# Fitting a helical minibinder to holo-[acyl-carrier-protein] synthase

A protein surface built from strands, a loop and a helix poses a mixed chemical problem: its nonpolar groups can be shielded from water, but any polar groups buried with them need new partners. The site studied here, on bacterial holo-[acyl-carrier-protein] synthase, presented that problem to an 83-residue minibinder.

Target sequence: MVCGIGTDVVEILRIKKSCLRFGRRFLERVFTPNEIKYCQGKKRSYEHLAARFAAKEAVLKAFGVGWPIISLKNIEIVNDPITGSPEIQLYGRAKYVADSIQAHTIFITLSHSEHFATAFAVATKKVGY

Starting binder: MRKLTKKQKKLMEKYKKEVEKINNSPEVIAYGDAMDKIEAKGNITEEEVDKIQKKFPFIKGKIMKEFKKLFKKFEKELKKINS

Backbone model:
């Protein structure tokens, strides 16, 4: 059963401007070391970073919470090494909030052009007994 | 195991395609071409990005509003098929 829905859109240049203004400090505040490593290994790294930023925001909206209650580093996008499919890993307060609303699985869909990144997040409960 | 219903998966795919339509609109393409031209010259500065954004004020207004309308429709339709 769906228990939360979140969507977000991010202009990729917003991510570029933040990197130009704040440097690596911005990256390390928002993204996990694994995410930075993965995205910087890609062509068009800012598109991949923006997609992950949008995904984190979409997940927060699906939980019904906003920044700064949950650090964005507590929501990690991990790509399946074989299929490349994005999956959500939760840590810290993000995991606690997900457990409190009984969100068992979070489905994520990412899309981007050269200039916009979008994310759809759907949180689902366990089918109960 | 991930268990979205067939209707839920179809709805997510529908709205992914609607997002792609907005991304391929003439306004978004024109904005992208302007930014590509600046990037091709070398280093981009915050001032150059601000100049382009001022030339395309409808990006922050009209286009972002269209994404938000689309997302609201998605949320309403997904909630309907959840019950």
């Amino acid at each position: 059963m769906v228990c939360g829905i979140g969507t977000d859109v991010v202009e990729i240049l917003r991510i570029k401007k933040s990197c130009l203004r704040f440097g690596r400090r911005f990256l390390e505040r928002v993204f996990t070391p694994n995410e930075i490593k993965y995205c910087q290994g890609k062509k068009r790294s800012y598109e991949h970073l923006a997609a992950r930023f949008a995904a984190k925001e979409a997940v927060l909206k699906a939980f019904g919470v906003g920044w700064p209650i949950i650090s964005l580093k507590n929501i990690e996008i991990v790509n399946d090494p074989i299929t490349g499919s994005p999956e959500i890993q939760l840590y810290g307060r993000a995991k606690y909030v997900a457990d409190s609303i009984q969100a068992h699985t979070i489905f994520i869909t990412l899309s981007h052009s050269e200039h916009f990144a979008t994310a759809f997040a759907v949180a689902t409960k366990k089918v109960g007994y | 195991m991930r268990k979205l219903t067939k209707k839920q998966k179809k709805l997510m795919e529908k709205y992914k395609k609607e997002v792609e339509k907005i991304n391929n609109s003439p306004e978004v393409i024109a904005y992208g071409d302007a930014m590509d031209k600046i990037e091709a010259k070398g280093n981009i500065t915050e001032e150059e990005v601000d100049k382009i954004q001022k030339k395309f004020p409808f990006i922050k207004g009209k286009i972002m509003k269209e994404f938000k309308k689309l997302f609201k429709k998605f949320e309403k339709e997904l909630k309907k098929i959840n019950s």

However plausible, all structures and binding effects described here were computed, not measured. Each variant was made from the best design so far, the incumbent, and compared with it. The starting design had no reliable placement on the target.

## N82Y

N82Y gave a predicted loss and was discarded. It exchanged a small amide for an aromatic ring near the end of binder helix 4. Neither design could be placed with confidence, so no contact explained the difference.

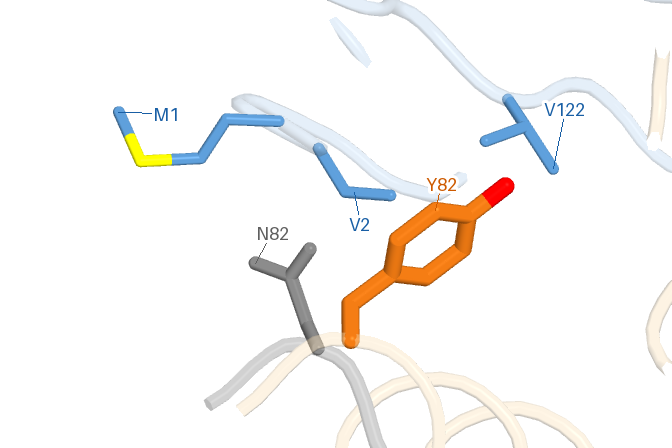
N82Y is shown with the old side chain gray, the new one orange, and target Met1, Val2 and Val122 blue. The close-ups each come from a single predicted structure, whose polar contacts are dashed; the text counts only contacts that most of the models share.

## Q8M+V19A

Q8M+V19A was superior by the score and became the incumbent. A defined complex emerged, in which Met8 of binder helix 1 lay against target Phe107 and Val122, while binder Ala19 grazed target Ser111 and Thr118. Methionine plausibly suited that nonpolar patch better than glutamine, and alanine may have let the helix approach more closely, but neither substitution was tested alone.

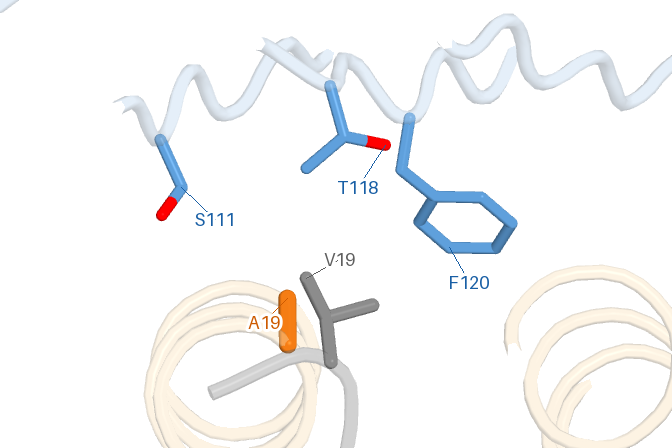
V19A is shown beside target Ser111, Thr118 and Phe120.

## R2S

R2S was predicted to be helpful and was kept. Neither residue at this binder loop position held a steady contact, but binder Leu4 and Lys9 now met target Val127 and Phe107, respectively. Removing the long, charged side chain may have helped the neighboring helix settle.

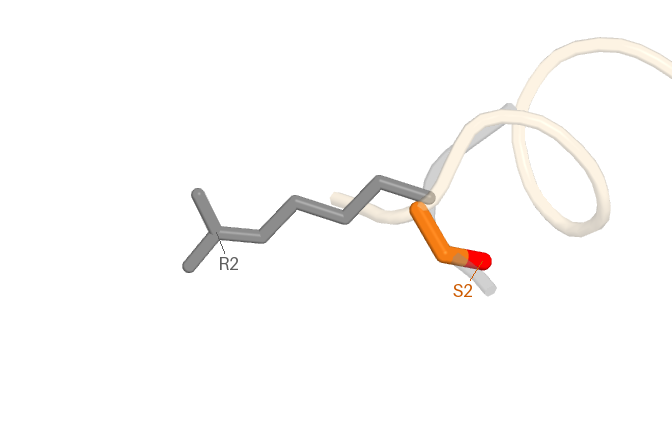
R2S is shown with no target residue close enough to draw.

## K16F+N23Q

K16F+N23Q was predicted to destabilize the complex and was dropped. In binder helix 1, Phe16 rested on target Ser111, which lysine had only brushed. Binder Asn23 had hydrogen-bonded to that serine, whereas the longer Gln23 bonded to the backbone of target Phe116. Covering a hydroxyl with a ring while removing its partner may have been costly.

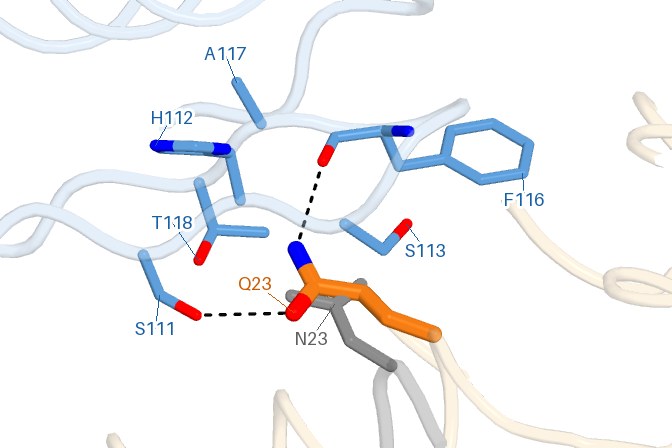
N23Q appears near target Ser111, Ser113 and Phe116.

## Y31F+F71D

Y31F+F71D produced a large predicted loss, and the incumbent stood. Tyr31 of binder helix 2 had hydrogen-bonded to target Glu11, and Phe71 of helix 4 had covered target Ile5, Gly6, Thr7 and Phe120. The variant had no dependable binding geometry. Losing the hydroxyl, bringing a carboxylate to a largely nonpolar surface, or both could have been responsible.

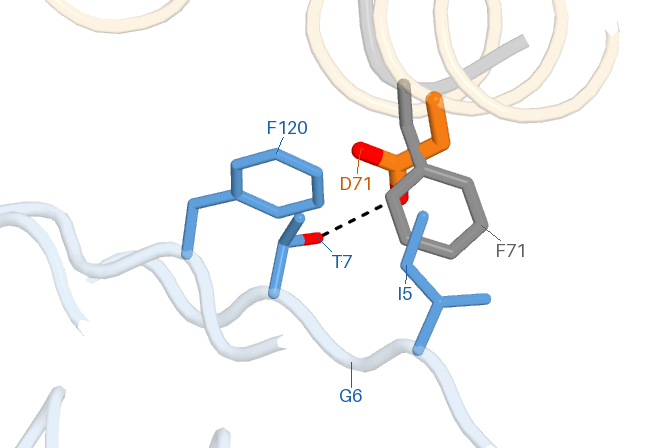
F71D is shown with target Ile5, Gly6, Thr7 and Phe120.

## M8R+K16Q

M8R+K16Q was predicted to be harmless, but offered no advantage and was not kept. The binder shifted: its residue 8 left target Phe107 and Val122 for Val2, and its Gln16 hydrogen-bonded to the backbone of target Leu110. The new interactions apparently balanced those surrendered.

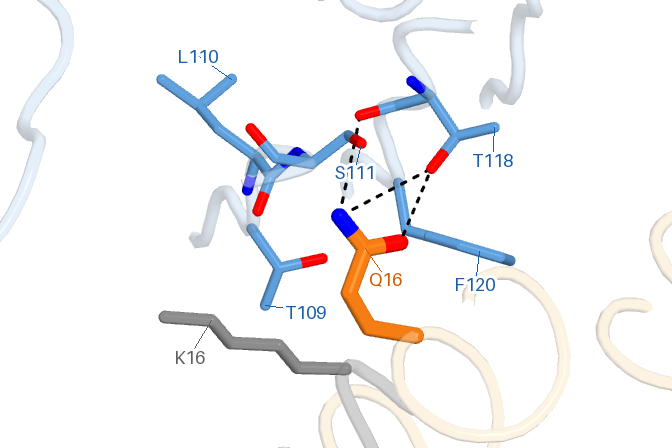
K16Q appears beside target Thr109, Leu110 and Ser111.

## Q53L

Q53L was predicted to stabilize the complex and was carried forward. In binder helix 3, glutamine had scarcely reached target Glu11 and Leu13, whereas leucine nestled against Leu13. Pairing two aliphatic side chains shields both from water, a likely source of the gain. Elsewhere, binder Ala19 met target Phe120 and binder Asn23 bonded to target Ser113, although binder Tyr15 lost its hydrogen bond to target Thr7.

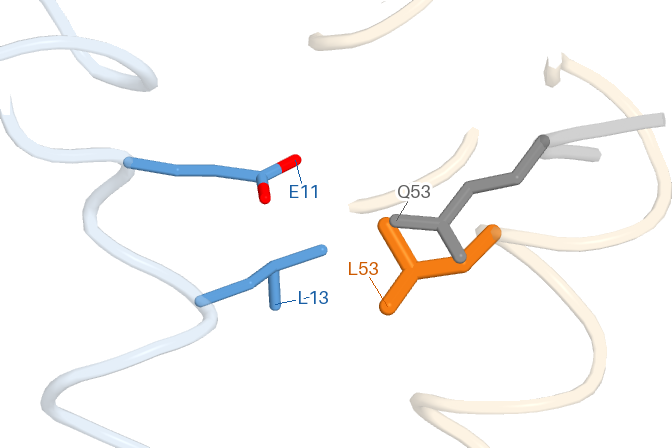
Q53L is shown with target Glu11 and Leu13.

## Y31I+M64L

Y31I+M64L was level by the score, leaving the incumbent in place. Binder Ile31 retained tyrosine's contact with target His115 but lost Leu13. In helix 4, binder Leu64 kept methionine's contact with target Val9 and added Phe116. One nonpolar contact may have paid for another.

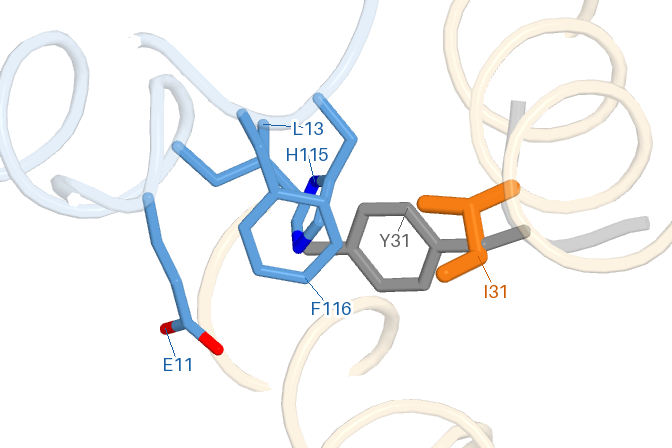
Y31I appears among target Glu11, Leu13, His115 and Phe116.

## Y15L+A19T

Y15L+A19T was far inferior by the score and was rejected. In binder helix 1, Leu15 still touched target Phe120, while Thr19 traded alanine's contact with that ring for a hydrogen bond to target Ser111. A new hydrogen bond need not help, since both partners must first give up water. The lost aromatic surface or threonine's branched bulk may also have mattered.

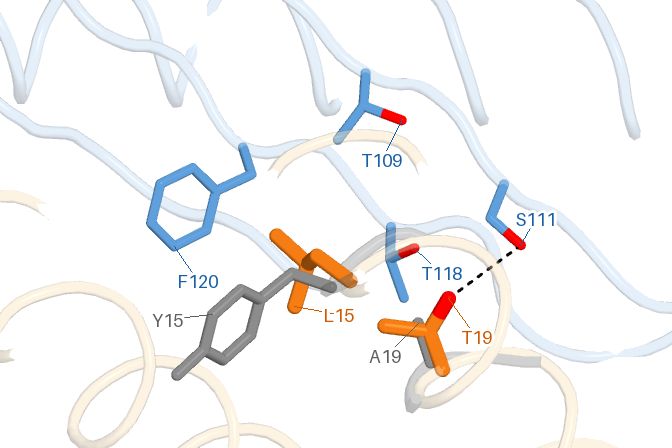
Y15L+A19T is shown with target Thr109, Ser111, Thr118 and Phe120.

## M64L

On its own, M64L was predicted to be harmful and was set aside. The shorter, branched leucine hardly reached target Val9, against which methionine had rested, and binder Tyr31 lost its contacts with target Leu13 and His115. Because the same substitution had been neutral alongside Y31I, its effect seemed to depend on binder position 31.

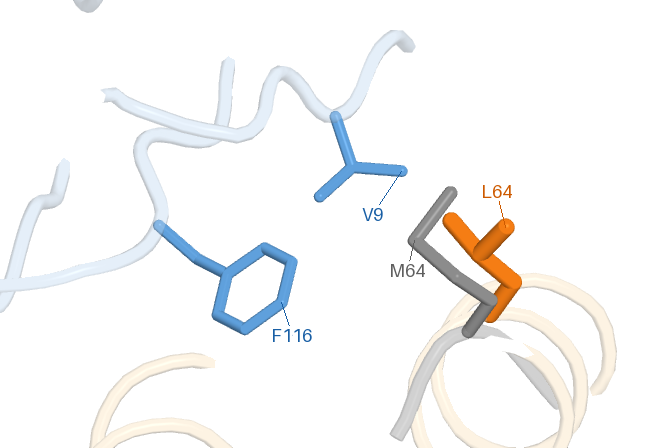
M64L appears beside target Val9 and Phe116.

## K3E

K3E made no appreciable predicted difference and was not adopted. Neither lysine nor glutamate at the start of binder helix 1 engaged the target consistently, which probably explains why a charge reversal was tolerated.

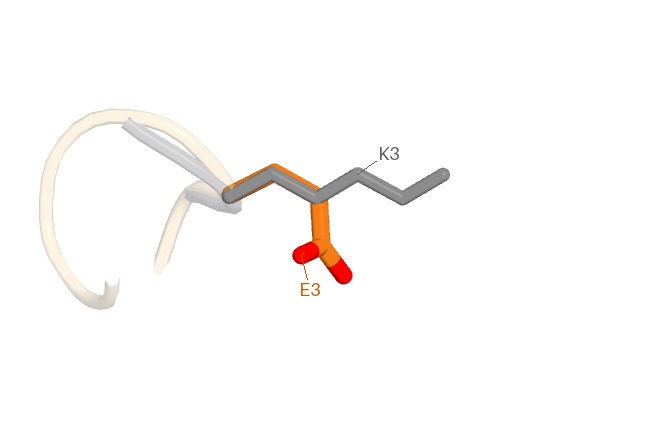
K3E is shown without target residues, none being near enough.

## G32Y+L70Y

G32Y+L70Y was predicted to be very harmful and went no further. In binder helix 2, the Gly32 backbone had hydrogen-bonded to target His115, and in helix 4, Leu70 had leaned on target Phe120. With both tyrosines present, the binder could no longer be positioned reliably. Crowding at either site was a plausible cause.

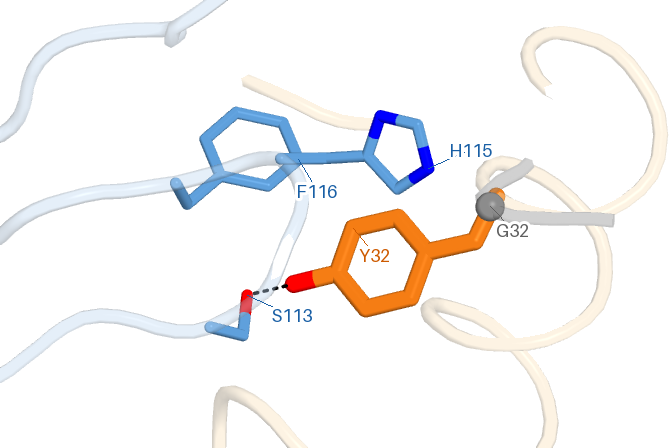
G32Y is shown near target Ser113, His115 and Phe116.

## L70I+L78V

A predicted gain made L70I+L78V the new incumbent. Local contacts in binder helix 4 did not explain it: Ile70 only skimmed target Phe120, and Val78 kept leucine's target partners, Val2, Ile5 and Val122. However, binder Glu46, Asp50 and Leu53 gained contacts with target Arg21, Lys17 and Arg14, respectively. A small adjustment may have seated binder helix 3 better against the target's basic helix.

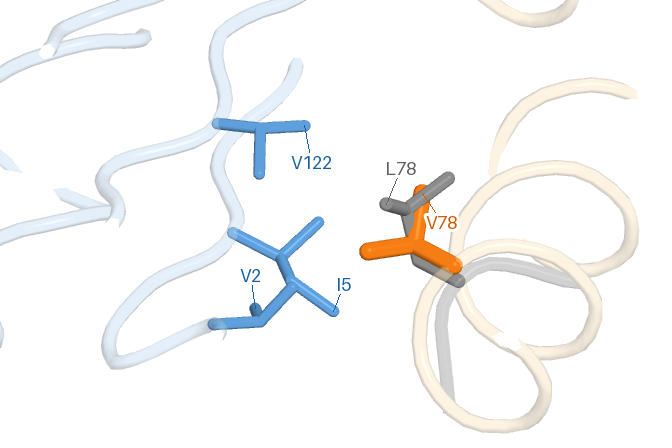
L78V appears with target Val2, Ile5 and Val122.

## E20P+K79Q

E20P+K79Q was inferior by the score and was dropped. Binder Pro20, like glutamate, only grazed the surface around target Ser111, while binder Gln79 loosened lysine's contact with target Ile5. Proline lacks a backbone amide hydrogen and may have distorted helix 1. Farther away, binder Glu46 and Asp50 lost their packing against target Lys17.

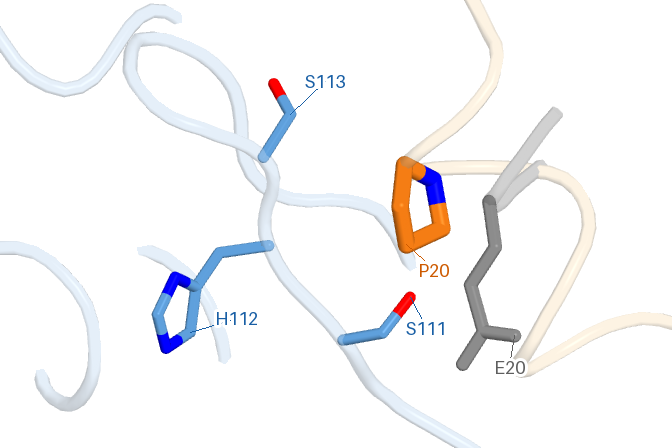
E20P is shown beside target Ser111, His112 and Ser113.

## Y31A+I52A

Y31A+I52A brought a predicted loss, so the incumbent remained. Binder Tyr31 had hydrogen-bonded to target Glu11 and rested against Phe116, whereas alanine met only target His115. Residue 52 of binder helix 3 stayed at the fringe of target Leu13. Removing the tyrosine seemed the likelier cause, though the paired substitutions left this unresolved.

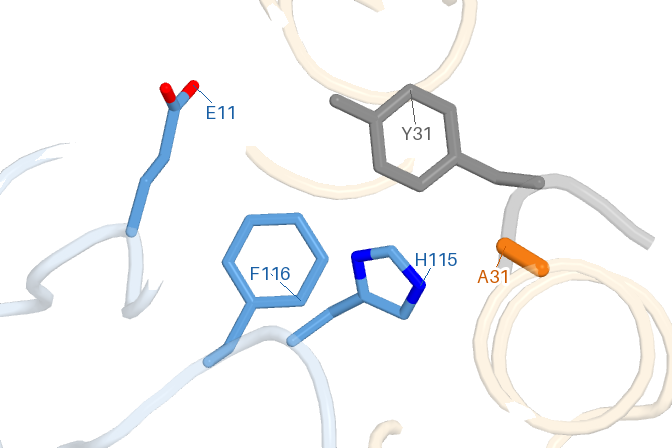
Y31A appears with target Glu11, His115 and Phe116.

## I52V+V78L

I52V+V78L was predicted to destabilize the complex and was not retained. Binder Val52 lost isoleucine's faint contact with target Leu13, and the restored binder Leu78 met the same partners as valine. Binder Glu46 and Asp50 lost packing against target Lys17, and Glu46 also against target Arg21. This was consistent with position 78 influencing helix 3 from a distance, although I52V lay within that helix and could also have been responsible.

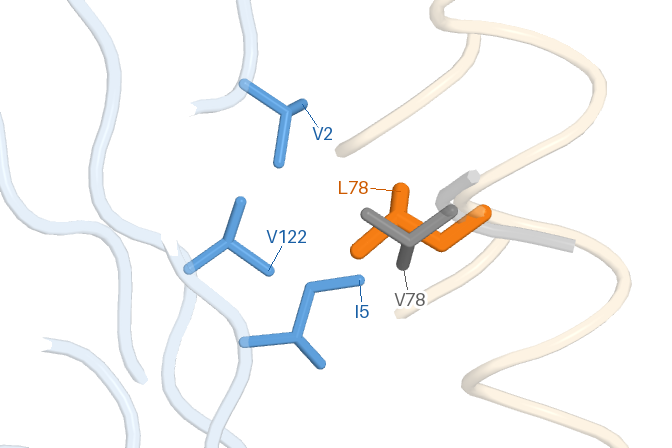
V78L is shown with target Val2, Ile5 and Val122.

## F71W

F71W caused a large predicted loss and was rejected. Binder Phe71 had spanned target Thr7, Asp8, Val9 and Phe120, but tryptophan retained only Thr7. Binder Asn23 also lost its hydrogen bond to target Ser113. The larger ring probably fitted the strands poorly and disturbed the wider interface.

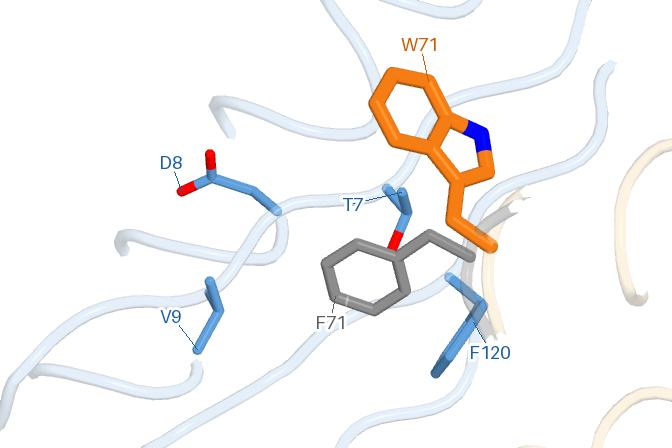
F71W appears beside target Thr7, Asp8, Val9 and Phe120.

## The resulting design

The best design combined R2S+Q8M+V19A+Q53L+L70I+L78V. It was far superior to the start by the score and had a confidently predicted interface.

Final binder: MSKLTKKMKKLMEKYKKEAEKINNSPEVIAYGDAMDKIEAKGNITEEEVDKILKKFPFIKGKIMKEFKKIFKKFEKEVKKINS

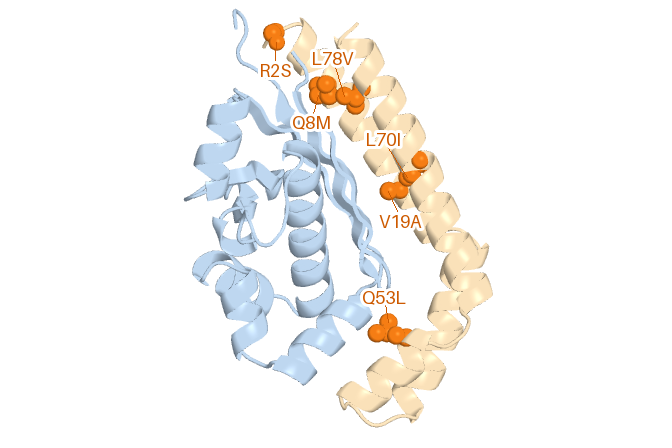
The whole complex is shown with the target pale blue, the binder pale orange, and side chains changed from the start as orange spheres.

## What this target wants from a binder

The predictions favored nonpolar coverage of the target's strands. Binder helix 4 laid Met64, Phe67, Phe71, Phe74 and Val78 across a surface including target Ile5, Val9, Phe116, Phe120 and Val122. From binder helix 1, Met8 and Met12 covered target Phe107, while aromatic Tyr15 and small Ala19 met target Phe120.

At the target's helix, the favored design paired binder Leu53 with target Leu13, and acidic binder residues Glu39, Glu46 and Asp50 formed salt bridges with target Lys16, Arg21 and Lys17, respectively. Other polar groups also found partners: target Glu11 had binder Tyr31 and Lys60, and target Ser113 had binder Asn23.

Single substitutions argued against tryptophan at binder position 71, against leucine at 64 when Tyr31 was present, and, in the starting design, against tyrosine at 82. Less certainly, paired substitutions warned against charge at 71, bulk at 19 or 32, proline at 20 and alanine at 31. Overall, the predictions favored nonpolar side chains sized to their sites, bordered by complementary charges and hydrogen bonds.